User: What is the target?

Reply: It is a YokE-like PH domain-containing protein from Bacillaceae, possibly just one domain of it.

User: Here are the starting sequences.

Target: MEPLAKQRCIQIKQEIGLIEKKTVETSFDLLIDKDSIIAKDERFPIKSILDISYRLKEEKAIGYLYLHTTKGVRTFHIRSEPHLFIDVFKKLRRETTEFE

Nanobody binder: QVQLVEYGGGSVQAGGYLRLSCVASGSTSSIVLMGWYRQAPGKERELVASILDDGRTIYADSVKGRFTISRDNAKNTVYLQMNSLKPEDTAVYYCAALTDRRPNRLYWGQGTQVTVSS

The predicted pose of the binder on its target:
Amino acid sequence: MEPLAKQRCIQIKQEIGLIEKKTVETSFDLLIDKDSIIAKDERFPIKSILDISYRLKEEKAIGYLYLHTTKGVRTFHIRSEPHLFIDVFKKLRRETTEFE
Amino acid sequence: QVQLVEYGGGSVQAGGYLRLSCVASGSTSSIVLMGWYRQAPGKERELVASILDDGRTIYADSVKGRFTISRDNAKNTVYLQMNSLKPEDTAVYYCAALTDRRPNRLYWGQGTQVTVSS
């Protein structure tokens, strides 16, 4: 299934070595298709997501993207504005509610 | 940490109204949103309404136009005004909060019962 949009997300990990603790940043893409938002091996049906919001702090700082689901809030770290991703979600959400 | 206490539950006839409140205490400056969830017998807990720290609100489709969430930042309190209540709204209502220190785990209150009789 090919995604309709992507949002780059980051992951902050603390790696504990023998003599030091260090911070490692990796990335992955949050994907959206007609039915779901996919975060690696997690899948969130569009109909279960009521809204998406975000907060970007100052440039270079890590921001947050929030999936507001029927069961809770799922939070991802971002460094870029998720405008396209959110616009696609809003279109899909409107289509889902109009036909159900 | 954050502690949440709900007030205002009770019994009302269909078409009536109730106002719930939830007072947060503890590390309240780290809260990025507060909200209300509900759980009816035999059903999974579901979001009713949320309010973000910037004032933006989110509602479940089943309560739009009937319920209003608001907050009083000075009192660390969030409110849920529930109008035009229906028997389907009968549930235990839980206050919830998300903090930026635990971005994927909600804090929960103990819940308050709302009963709407026909």
């Amino acid at each position: 299934m090919e995604p309709l949009a992507k949002q780059r997300c980051i992951q902050i990990k603390q790696e504990i070595g023998l003599i030091e603790k260090k911070t490692v940043e990796t990335s992955f893409d949050l994907l959206i298709d007609k039915d779901s938002i996919i975060a690696k091996d997690e899948r969130f049906p569009i109909k279960s997501i009521l809204d998406i919001s975000y907060r970007l702090k100052e440039e270079k700082a890590i921001g947050y993207l929030y999936l507001h689901t029927t069961k809770g809030v799922r939070t991802f770290h971002i460094r870029s504005e998720p405008h396209l991703f959110i616009d696609v979600f809003k279109k899909l959400r409107r289509e889902t509610t109009e036909f159900e | 940490q954050v502690q949440l206490v709900e007030y205002g539950g009770g019994s009302v006839q269909a078409g009536g109204y109730l106002r719930l409140s939830c007072v947060a205490s503890g590390s309240t400056s780290s809260i990025v949103l507060m909200g209300w969830y509900r759980q009816a017998p035999g059903k999974e807990r579901e979001l009713v309404a949320s309010i973000l720290d910037d004032g933006r609100t989110i509602y479940a489709d089943s309560v739009k136009g009937r319920f209003t969430i608001s907050r009083d930042n000075a009192k660390n309190t969030v409110y849920l005004q529930m109008n035009s209540l229906k028997p389907e709204d009968t549930a235990v209502y839980y206050c919830a909060a998300l903090t930026d220190r635990r971005p994927n785990r909600l804090y929960w209150g103990q819940g308050t019962q709302v009963t709407v009789s026909s």

Where is the site?

Reply: It lies mainly on target strands spanning L50 to R55 and Y64 to T75, with adjoining loops and helical R93. All three binder CDRs and some framework residues contact it. Numbering is sequential along each chain, with no antibody scheme. The structures and effects on binding are a model's predictions, presumably reasonable but not measured.

User: The starting design is our template, and each round edits the best design so far. What does L98->A do?

Reply: L98, in CDR3, rests against target Y66 and V73. Predicted affinity decreases sharply, and no reliable binding pose emerges. Alanine is probably too short to cover this hydrophobic patch.

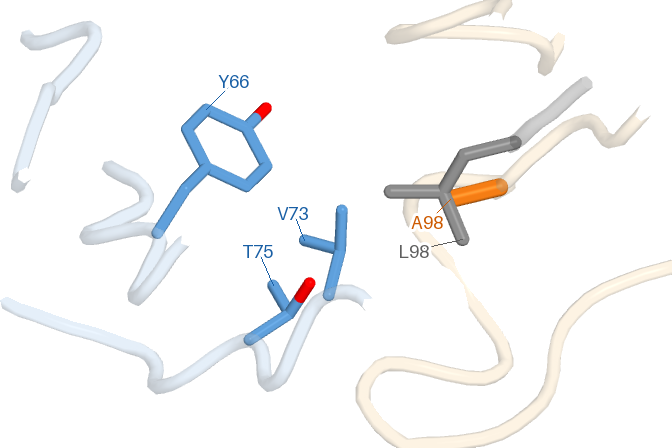
L98->A near target Y66, V73 and T75, with the old side chain gray, the new one orange and target residues blue. Throughout, dashed lines are the polar contacts of just the one model drawn; the description keeps to bonds found in a majority of the models.

User: What about I58->V with N104->P?

Reply: I58, in CDR2, packs against target L50, D51 and H68, while CDR3's N104 hydrogen-bonds to target R74 and the T75 backbone. The pair comes out far behind in the prediction, with an uncertain pose. Valine removes a carbon and proline removes hydrogen-bonding groups, so either could be responsible.

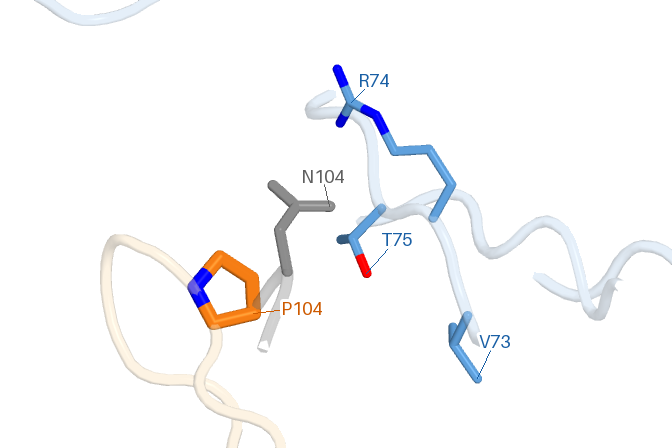
N104->P laid onto the template's pose, near target V73, R74 and T75.

User: And L33->I?

Reply: L33, in CDR1, touches target V73. The edit is expected to reduce affinity. Isoleucine meets target Y66 instead, binder D61 loses its salt bridge to target R93, and binder P103 leaves target T75. Branching closer to the backbone may shift how the whole nanobody sits.

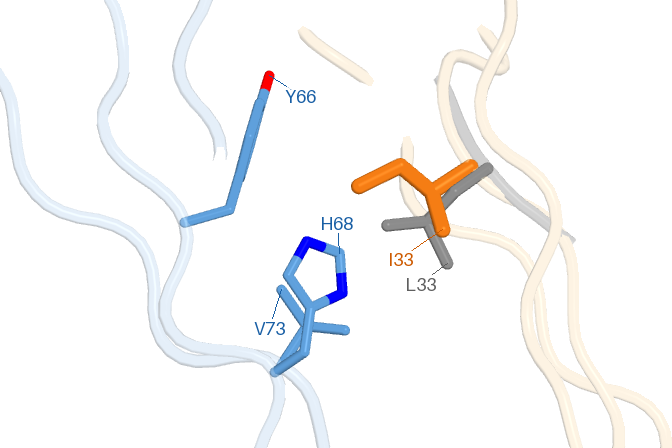
L33->I near target Y66, H68 and V73.

User: How does D100->E with N104->P fare?

Reply: D100, in CDR3, only grazes target Y64, and N104 bonds to target R74 and T75. Predicted affinity decreases greatly, with no dependable pose. Proline appears in both pairs so far and may distort the loop, but it has not been isolated.

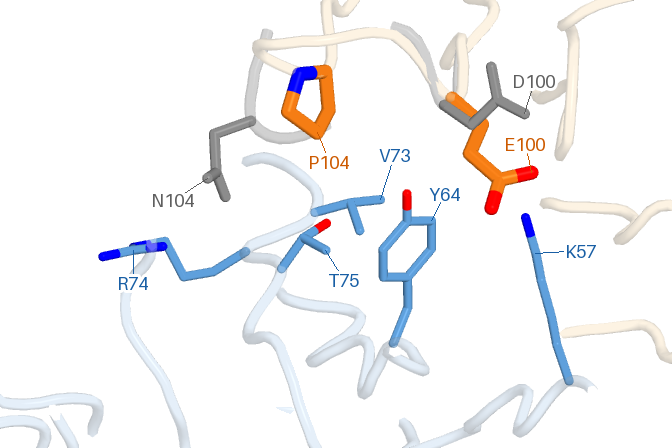
D100->E and N104->P laid onto the template's pose, near target K57, Y64, R74 and T75.

User: What happens with R101->T?

Reply: R101, in CDR3, has no consistent contact with the target. The variant comes out far behind in the prediction and has no clear pose. The contacts do not explain this, though the loop's shape might be affected.

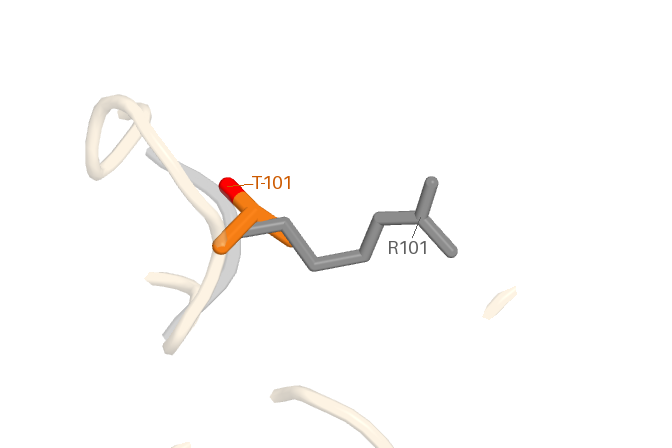
R101->T laid onto the template's pose, with no target residue close enough to draw.

User: And I58->E?

Reply: I58 sits against target L50, D51 and H68. This edit is expected to reduce affinity strongly, and the pose becomes uncertain. Glutamate would put a negative charge beside target D51 and hydrophobic L50, probably a poor match for both.

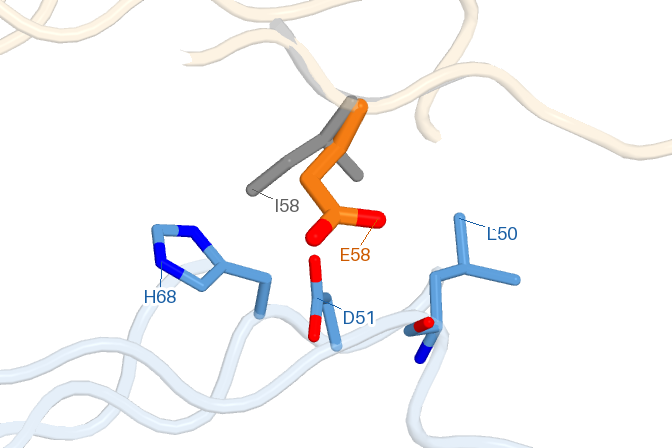
I58->E laid onto the template's pose, near target L50, D51 and H68.

User: What about I58->V with D100->E?

Reply: I58 covers that same patch, and D100 brushes target Y64. Predicted affinity decreases steeply, again without a trustworthy pose. Lost packing at binder position 58 is plausible, but this round cannot separate the edits.

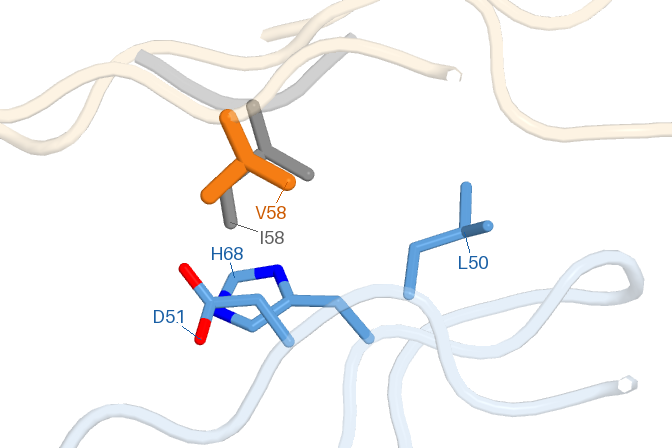
I58->V near target L50, D51 and H68.

User: And D100->E alone?

Reply: From D100's faint contact with target Y64, the edit takes the design ahead in the prediction. E100 forms salt bridges with target R55 and K57, probably because its extra methylene brings the charge within reach. This points to N104->P and I58->V as the liabilities in its earlier pairings. E100 joins the template.

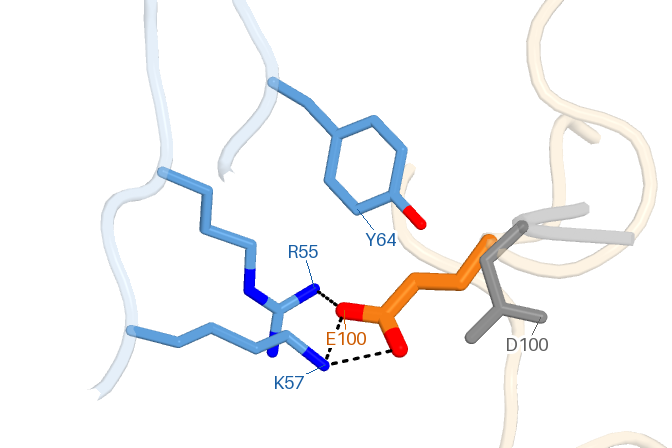
D100->E near target R55, K57 and Y64.

User: What does D53->W do?

Reply: D53, in CDR2, forms a salt bridge with target R55. Predicted affinity increases. Tryptophan lies against target Y54, R55 and Y66, although binder R56 loses its salt bridge to target D51. Broad aromatic packing seems to outweigh the lost charge pairs, perhaps because E100 already pairs with target R55. W53 is carried forward.

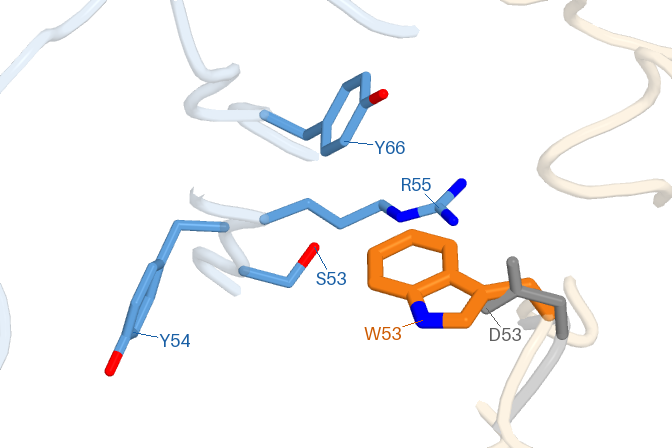
D53->W near target S53, Y54, R55 and Y66.

User: How about L52->F with T57->I?

Reply: In CDR2, L52 touches target H68, while T57 makes no lasting target contact. Together the edits are expected to reduce affinity greatly, and no convincing pose remains. Phenylalanine may crowd target H68, or isoleucine may disturb the loop.

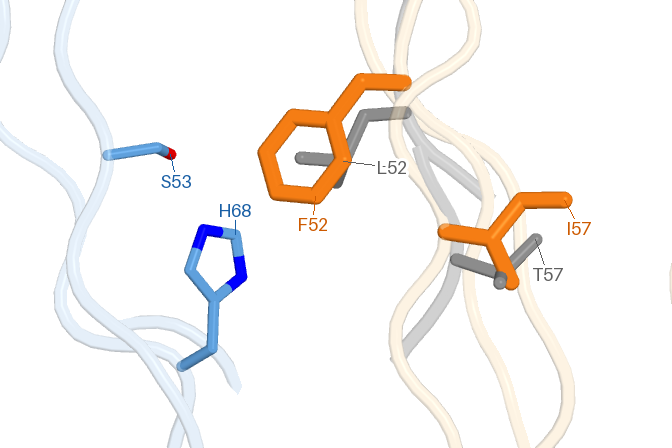
L52->F and T57->I near target S53 and H68.

User: What does I58->V do by itself?

Reply: I58 still packs against target L50, D51 and H68. Predicted affinity decreases sharply. Valine keeps the latter two contacts but loses L50, suggesting that isoleucine's extra carbon matters to the fit.

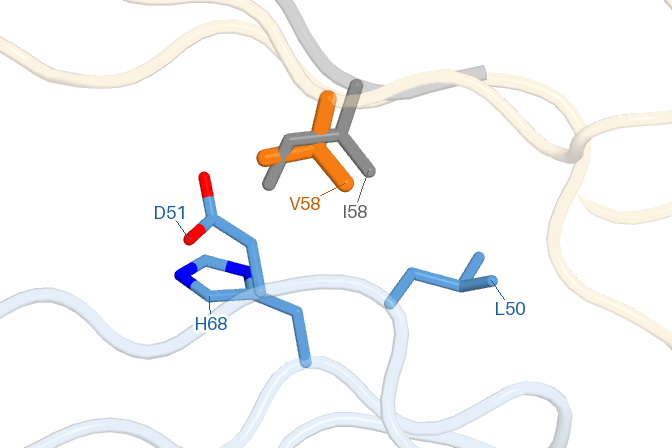
I58->V alone, near target L50, D51 and H68.

User: And I58->V with R102->L?

Reply: I58 has those three contacts, and CDR3's R102 has no regular partner on the target. The pair comes out behind in the prediction, though by less than valine alone. Here V58 reaches all three residues, and L102 touches target H77. Leucine appears to offset part of the cost, and merely touching target L50 seems insufficient to match isoleucine.

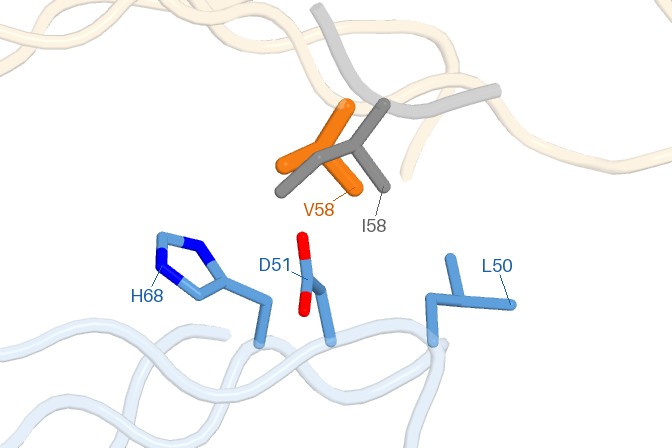
I58->V, from the paired variant, near target L50, D51 and H68.

User: What about L33->I with E100->S?

Reply: L33 touches target V73, while E100 pairs with target R55 and K57 and rests on Y64. Predicted affinity decreases by a wide margin. I33 again moves to target Y66, and S100 has only a backbone hydrogen bond to target Y64. The lost salt bridges probably add to isoleucine's earlier penalty.

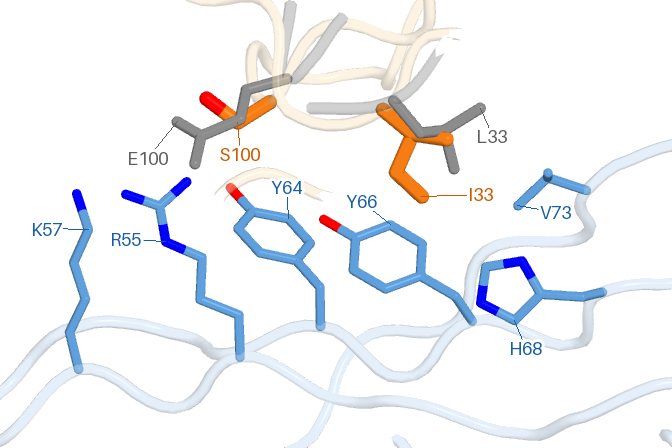
L33->I and E100->S near target R55, K57, Y64, Y66 and V73.

User: And I58->A with E100->D?

Reply: I58 covers target L50, D51 and H68, and E100 reaches target R55, K57 and Y64. The variant comes out far behind in the prediction, its pose unresolved. Both side chains get shorter, likely weakening packing and charge pairing together.

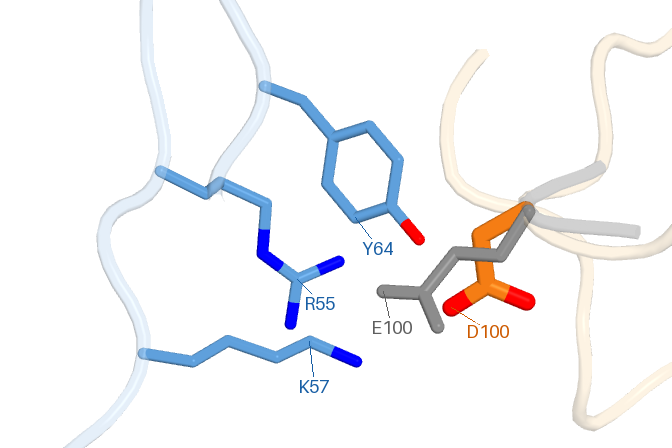
E100->D laid onto the template's pose, near target R55, K57 and Y64.

User: How does S30->D with R102->L fare?

Reply: Neither S30, in CDR1, nor R102 holds a steady target contact. The pair is expected to enhance affinity. The new residues make no steady contacts either, and binder L52 loses target H68, so contacts do not explain the gain. A more negative binder might suit this site's many basic residues, but neither edit can take sole credit. Both enter the template.

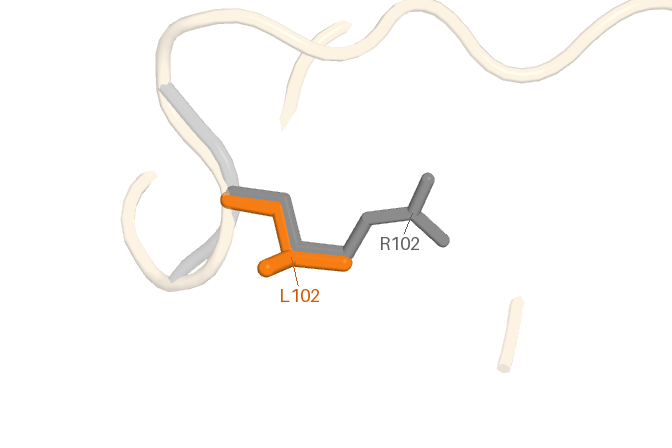
R102->L, with no target residue close enough to draw.

User: What happens with R56->Y?

Reply: R56, in CDR2, now only skims target S53. Predicted affinity decreases greatly. Tyrosine packs against and hydrogen-bonds to target D51, and binder L52 and E100 gain contacts. However, binder P103 leaves target T75, and N104 loses its hydrogen bond there. The local gains may come at the price of dislodging this part of CDR3.

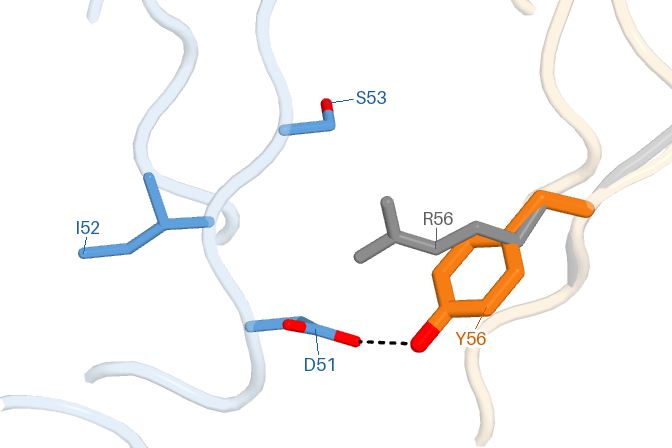
R56->Y near target D51, I52 and S53.

User: And P103->L?

Reply: P103, in CDR3, rests on target T75 and hydrogen-bonds to it through its backbone. The edit comes out behind in the prediction. Leucine keeps both interactions and adds target Y64 and H77, while binder L52 regains target H68. The contacts do not account for the drop, but proline's rigidity may help hold the loop in shape.

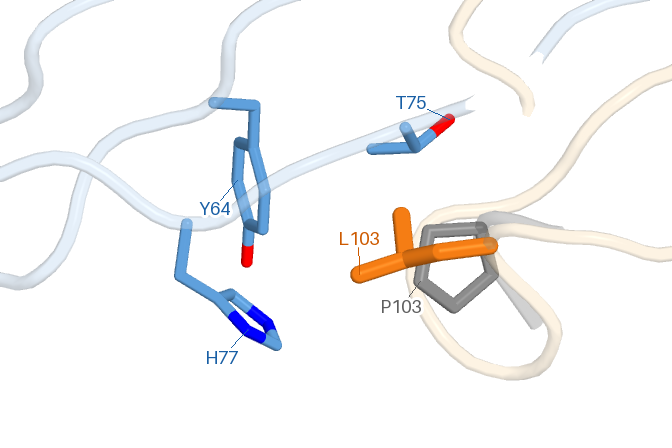
P103->L near target Y64, T75 and H77.

User: Which design is best overall?

Reply: The template carrying S30->D, D53->W, D100->E and R102->L comes out far ahead of the start in the prediction, with a confidently modelled interface.

Final design: QVQLVEYGGGSVQAGGYLRLSCVASGSTSDIVLMGWYRQAPGKERELVASILWDGRTIYADSVKGRFTISRDNAKNTVYLQMNSLKPEDTAVYYCAALTERLPNRLYWGQGTQVTVSS

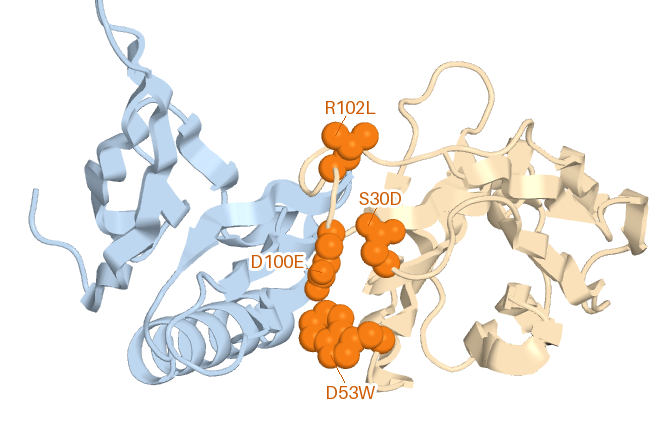
The final complex, with the target pale blue, the binder pale orange and side chains that differ from the start as orange spheres.

User: What does this target want from a binder?

Reply: The predictions favor closely fitted hydrophobic side chains: binder L33 and L98 against target V73 and Y66, I58 against target L50, D51 and H68, and aromatic W53 across target Y54, R55 and Y66. Binder position 100 favors an acid long enough to reach target R55 and K57. Rigid P103 and polar N104 hold target T75.

Other modelled contacts are never edited, so their preferences remain open. These include binder V32 on target Y66, framework L47 on target L50 and T70, and salt bridges from binder E44 and D61 to target K71 and R93.

The predictions favor keeping binder R56 and R101, and the D30 and L102 pair, despite their sparse contacts. They argue against shrinking L98 or E100, shortening or charging I58, isoleucine at 33, and probably proline at 104. Extra contacts are also best avoided when they cost CDR3 its hold on target T75.